Substitutions in a minibinder against Helicobacter lipid A 3-O-deacylase

The binder covers a largely hydrophobic surface of Helicobacter lipid A 3-O-deacylase, formed by several strands and an N-terminal helix and bordered by loops bearing polar and charged residues. It is a 90-residue minibinder whose long first helix makes most of the contacts. All structures and binding effects described here are computed, and none is measured.

Target sequence: MPPPKRILQALVFSALFVYQLFGLDSTKPIFTTYGNSLALGIYADFSEKSFADVYALGFYYAQPNTFFRINGRISLELEAFLPIKPPLKRQIIFGAAQDIILPIYKSLYTGIGIGIYIRSNEGDDGRIGSAFTFGERAFVGFYHRLTHKTTIFYECIIKHYSNGNLERPNIGYNYLGLNAGVAF

Starting binder sequence: VSRRAYLLYLLLLTLFLFLFISSERRQRRFEREARERFGDNEEDYEEYYRRYDDDDDDEYERYFFRNFIIAFEGFINGDEELFFSALAAL

Each step modifies the parent sequence, meaning the best design so far. Target residues are labelled as such, and all others belong to the binder.

Step 1. The combined substitution Y6L+E31D+Y60L+L90K is predicted to reduce affinity for the target. In helix 1, L6 still touches target Y19 but cannot keep the tyrosine's hydrogen bond to the backbone of target A15. In helix 3, L60 loses the packing against target P4 and K5, while F18 and R25 also release that N-terminal region. These losses may explain the result, although no substitution is isolated. The parent sequence is retained.

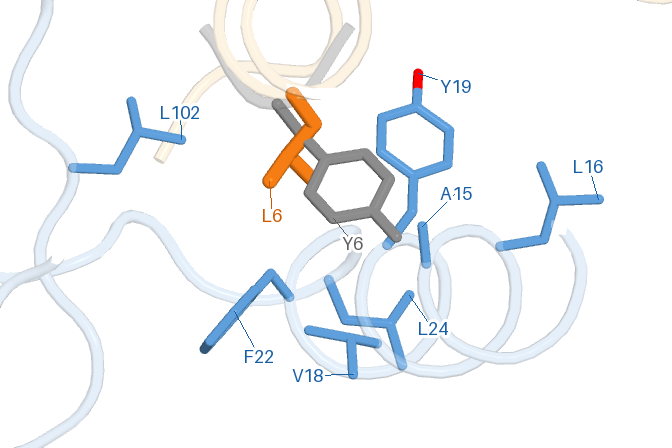
Y6L near target A15 and Y19, with the old side chain in gray, the new one in orange and target residues in blue. Only one of the repeated predictions is pictured each time, with dashes for its possible hydrogen bonds; the text counts only contacts that most of the models share.

Step 2. According to the prediction, L19H+E31R makes the binder better at holding the target. Like the leucine, H19 lies against target E136 and H160, but it adds a hydrogen bond to the glutamate. Further along helix 1, E31 only grazes target K49, whereas R31 forms a salt bridge with target D53 and a hydrogen bond to the backbone of target F46, despite the nearby positive charge of target R127. The pose shifts. Either new pairing with an acidic residue could help, and both substitutions are carried forward.

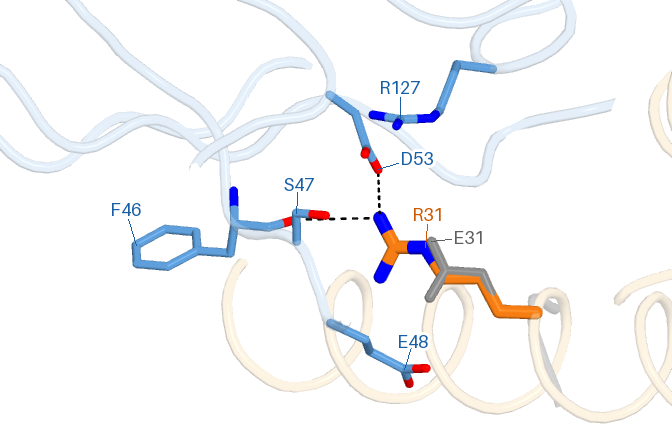
E31R near target F46, D53 and R127, with the old binder laid onto the new pose.

Step 3. The S23R+E24V+D58E+E61H variant is set against the parent sequence, and its computed binding is inferior. R23 keeps the serine's hydrogen bond to the backbone of target I171 and also reaches target H160 and N170. V24 touches target N174 but no longer hydrogen-bonds to it. The pose shifts, and L8 and L13 lose hydrophobic contacts, suggesting that the long arginine displaces helix 1.

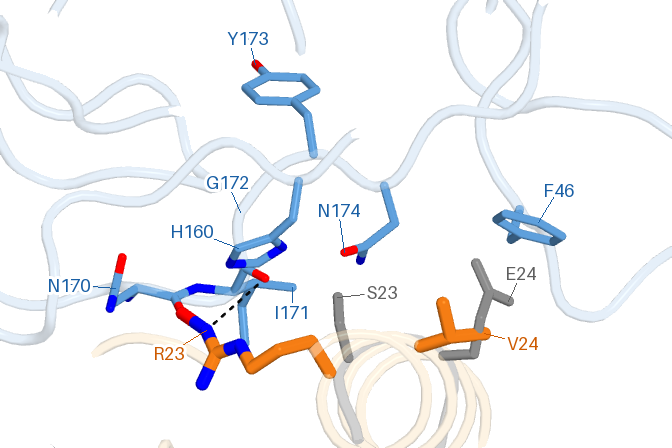
S23R and E24V near target F46, H160, I171 and N174.

Step 4. E46D+R62M is likely, relative to the parent sequence, to be neutral for binding. Either acidic side chain at position 46 in helix 2 rests against target P87, and position 62 has no lasting contact before or after. The parent sequence stands.

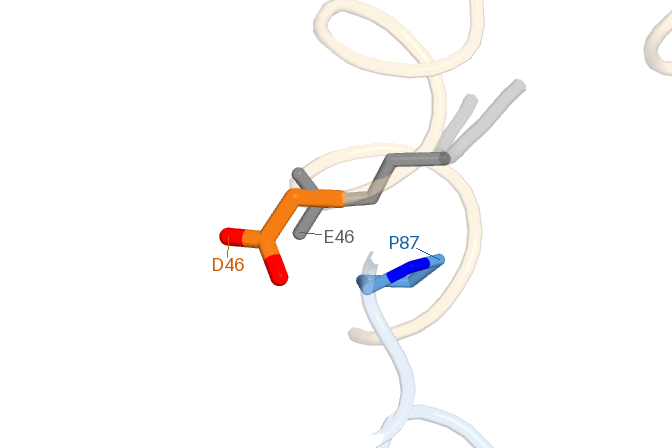
E46D beside target P87.

Step 5. Once L8K+D54L is introduced, the modelled interaction weakens greatly. L8 sits among target F67, F68, I70 and I100. Lysine gains a hydrogen bond to the backbone of target F68 but gives up most of this packing, and the pose shifts. A positive charge in a hydrophobic patch beside target R69 is a plausible cause, although L54 also loses a backbone hydrogen bond to target R168.

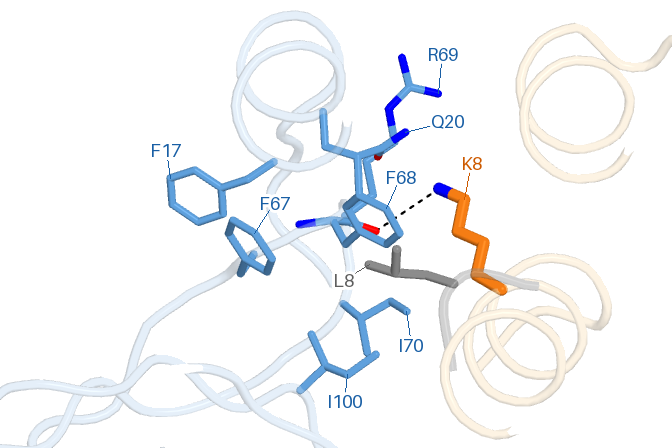
L8K among target F67, F68, R69, I70 and I100.

Step 6. The Q27T+D40Y variant is expected to bind less tightly than the parent sequence. Q27 lies against target I171, which the shorter threonine scarcely reaches. In the loop after helix 1, Y40 cannot replace the aspartate's salt bridge with target K49. Either loss could contribute.

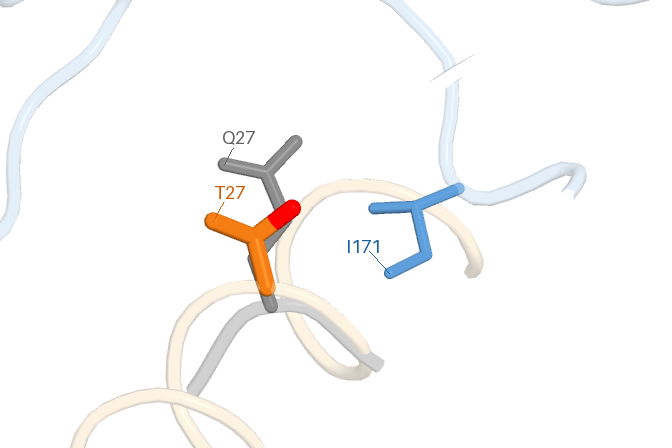
Q27T beside target I171, with the old binder laid onto the new pose.

Step 7. The double substitution F16T+R26L reduces predicted affinity. The F16 ring spans two strands, covering target E136 to A138 and target I158 to H160, whereas threonine reaches only target E136. L26 exchanges the arginine's hydrogen bond to the backbone of target N170 for packing against target I171. Uncovering the strand surface probably matters, and F20 and E24 also lose their hydrogen bonds to target N174.

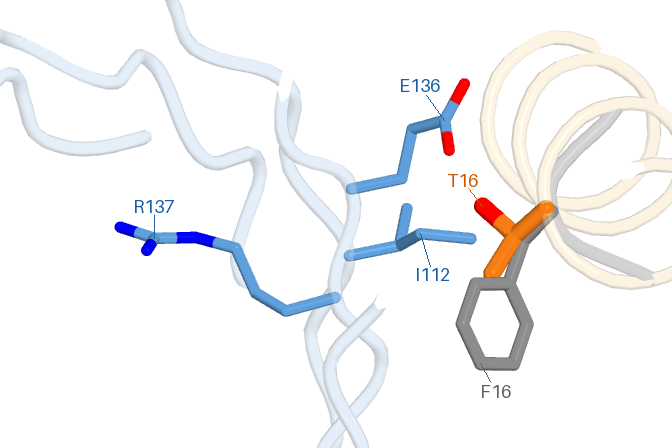
F16T near target I112, E136 and R137, with the old binder laid onto the new pose.

Step 8. According to the prediction, Y6L+E46G improves the binder's hold on the target. Position 6 switches its contact from target L102 to target Y19, while G46 nearly loses touch with target P87. Elsewhere, R4, L12 and L15 gain contacts with target F68, I100 and E136, respectively, so helix 1 may be better seated. Y6L also occurs in step 1, with different partners and a different parent sequence, and its own effect remains unresolved. Both substitutions are carried forward.

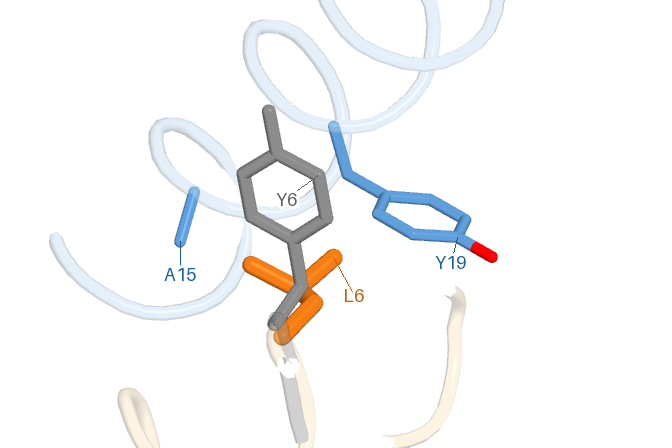
Y6L near target A15 and Y19, with the old binder laid onto the new pose.

Step 9. Set against the parent sequence, the S23L+R25K variant shows far inferior computed binding. S23 hydrogen-bonds to target N174 and the backbone of target I171. Leucine touches more residues but makes neither bond, suggesting that this site suits a small polar group. K25 loses the arginine's hydrogen bond to the backbone of target P2 and most of its contact with target P4, which may add to the cost.

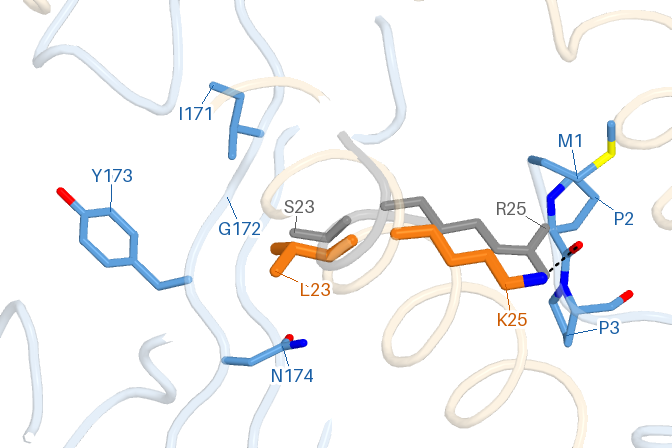
S23L and R25K near target P2, P3, I171 and N174.

Step 10. D53T+E61Q is predicted to be neutral for binding. In helix 3, Q61 preserves the glutamate's hydrogen bond to target N165, so a charge seems unnecessary there. The binder's loop residue D53 gives up a salt bridge with target R168 at no evident net cost. Neither substitution is kept.

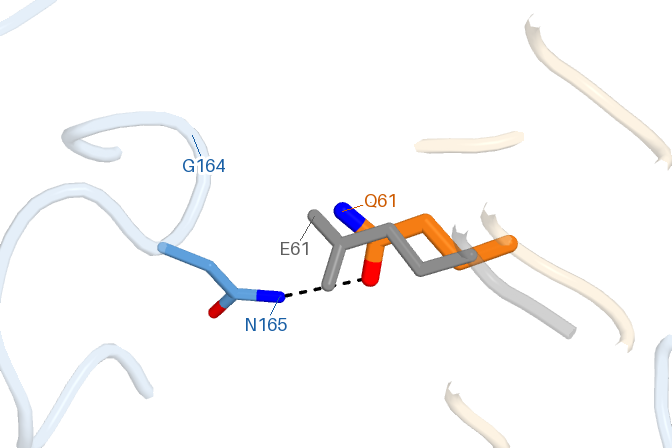
E61Q beside target G164 and N165.

Step 11. Once L8F+L13V+F16E+S23Q is introduced, the predicted interaction weakens sharply. The variant cannot be placed reliably on the target, so its contacts are unknown. In the parent sequence, L8 occupies the patch around target F67, L13 touches target L11 and I112, F16 covers the strands and S23 supplies hydrogen bonds. A glutamate in place of F16 might be repelled by target E136, but the four effects cannot be separated.

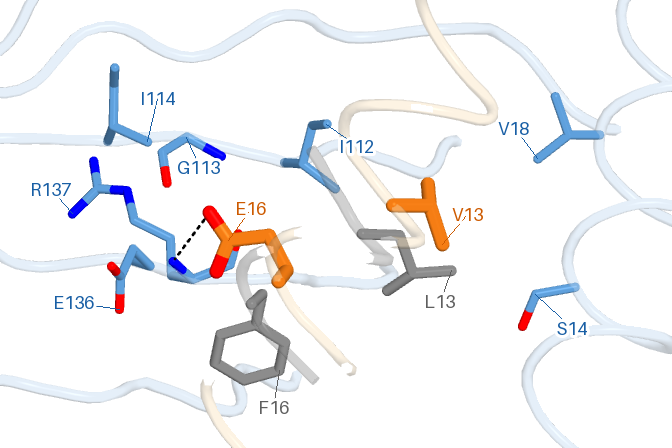
F16E and L13V with target I112, E136 and R137.

Step 12. The S22L+R25M+Y52F+L90M variant is expected to bind more tightly than the parent sequence. M25 exchanges the arginine's contacts with target P2 and P4 for packing along target M1, P2 and P3, a segment that L22 also brushes. In a binder loop, F52 rests against target P169 and I171, where tyrosine only grazes the latter. M90 remains marginal. Matching nonpolar side chains to these proline-containing loops may explain the gain, along with new contacts from Y49 to target R127 and G129. All four substitutions are carried forward.

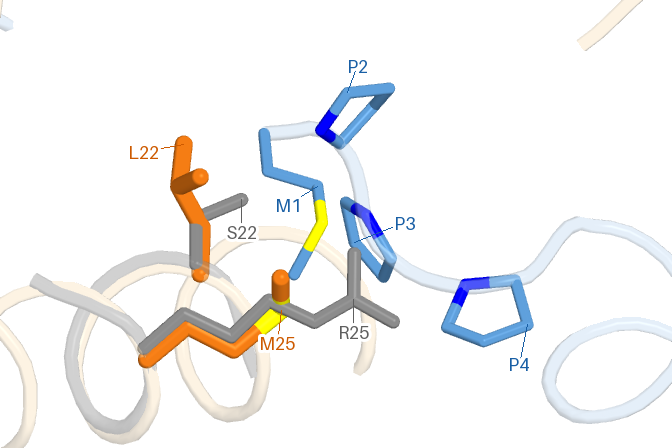
R25M and S22L beside target M1, P2, P3 and P4.

Step 13. The double substitution E24D+D56N is neutral with respect to predicted affinity. The shorter D24 loses the hydrogen bond to target N174, and N56 loses a faint contact with target M1. That hydrogen bond therefore appears dispensable, making its loss a less likely explanation for step 3. The parent sequence is retained.

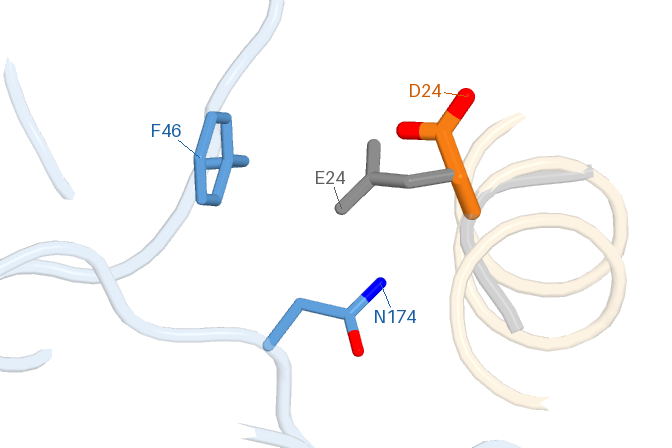
E24D near target F46 and N174.

Step 14. According to the prediction, Y49P+D54T makes the binder worse at holding the target. From helix 2, Y49 bridges two loops, packing against target G126, R127, P169 and I171 and hydrogen-bonding to the backbone of target I128, G129 and P169. Proline keeps none of these contacts and may also disturb the helix. T54 loses the aspartate's contacts with target P169 and N170, so the cost may be shared.

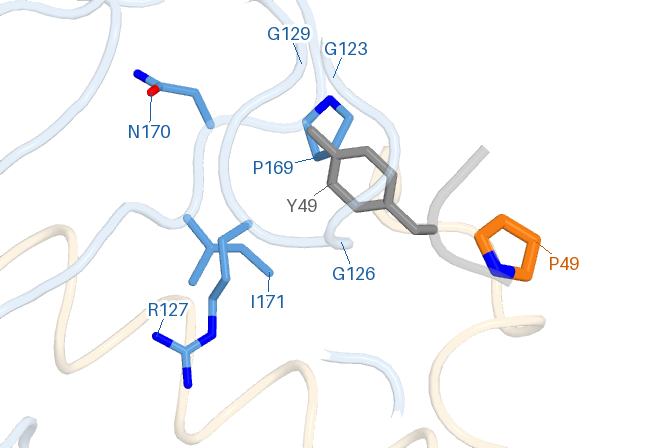
Y49P near target G126, R127, G129, P169 and I171.

Step 15. The A5M+T14A+L22E+D57E variant is compared with the parent sequence, and its computed binding is far inferior. A5 fits against target I70 and L102, while methionine touches only the former. The pose shifts, and R4 and L8 lose contacts nearby, as might happen if the larger side chain pushes the helix away. A14 and E22 shed faint contacts, and E57 loses a hydrogen bond to the backbone of target M1, so crowding need not be the only cause.

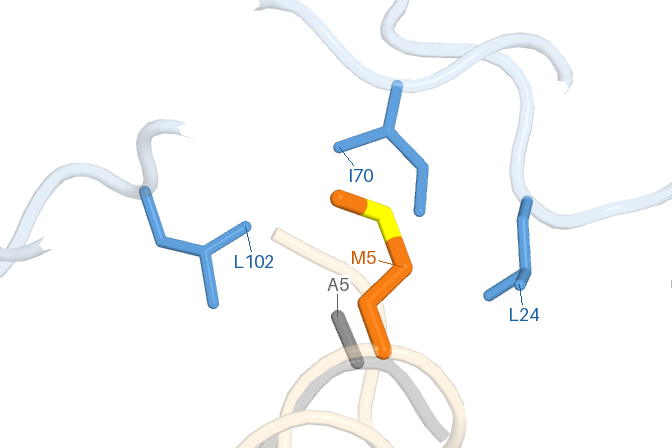
A5M near target L24, I70 and L102, with the old binder laid onto the new pose.

Step 16. R35Y+D56L is expected to be neutral for binding. Y35 removes a positive charge near target K49, and L56 drops the slight contact with target M1. Neither new side chain engages the target steadily, which is consistent with peripheral positions. The parent sequence stands.

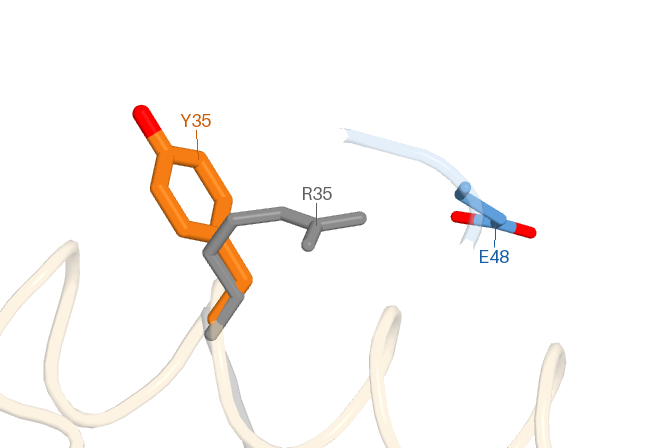
R35Y near target E48.

Step 17. Once F16L+F52I is introduced, the modelled interaction weakens. L16 keeps much of the phenylalanine's footprint but no longer reaches target K159 or H160. I52 loses contact with target P169 and I171, and Y49 loses its hold on target R127 and G129. Hydrophobicity alone thus seems insufficient at one or both positions, where a flat ring covers more surface.

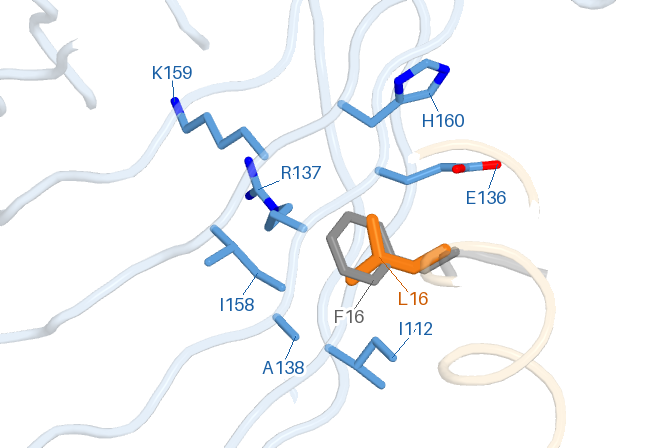
F16L near target E136, A138, I158, K159 and H160.

The best design overall is the product of step 12, which is predicted to bind far better than the starting design and has a confidently modelled interface. It carries Y6L+L19H+S22L+R25M+E31R+E46G+Y52F+L90M.

Final binder sequence: VSRRALLLYLLLLTLFLFHFILSEMRQRRFRREARERFGDNEEDYGEYYRRFDDDDDDEYERYFFRNFIIAFEGFINGDEELFFSALAAM

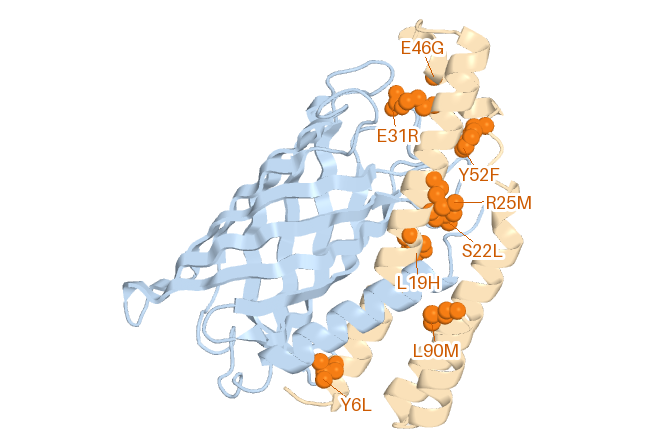
The final complex, with the target in pale blue, the binder in pale orange and side chains that differ from the start as orange spheres.

Because every step combines substitutions, preferences at single positions are inferences. The predictions favor a long helix with a closely fitted hydrophobic face: a small A5 against target I70 and L102, a nonpolar L8 among target F67, I70 and I100, and an aromatic F16 across the strands bearing target E136 and H160. Y9, L12 and L13 complete this face around target I112. Further along, the predictions favor polar partners, with H19 bonding to target E136, a small S23 bonding to the backbone of target I171, and a positive R31 pairing with target D53. At the flanks, they favor a nonpolar M25 on the target's N-terminus and the rings of Y49 and F52 against target P169 and I171.

Positions 35, 56 and 62 appear tolerant of change. The predictions disfavor variants that add bulk at position 5 or 23, introduce charge at position 8 or 16, or remove the aromatic ring at position 16, 49 or 52.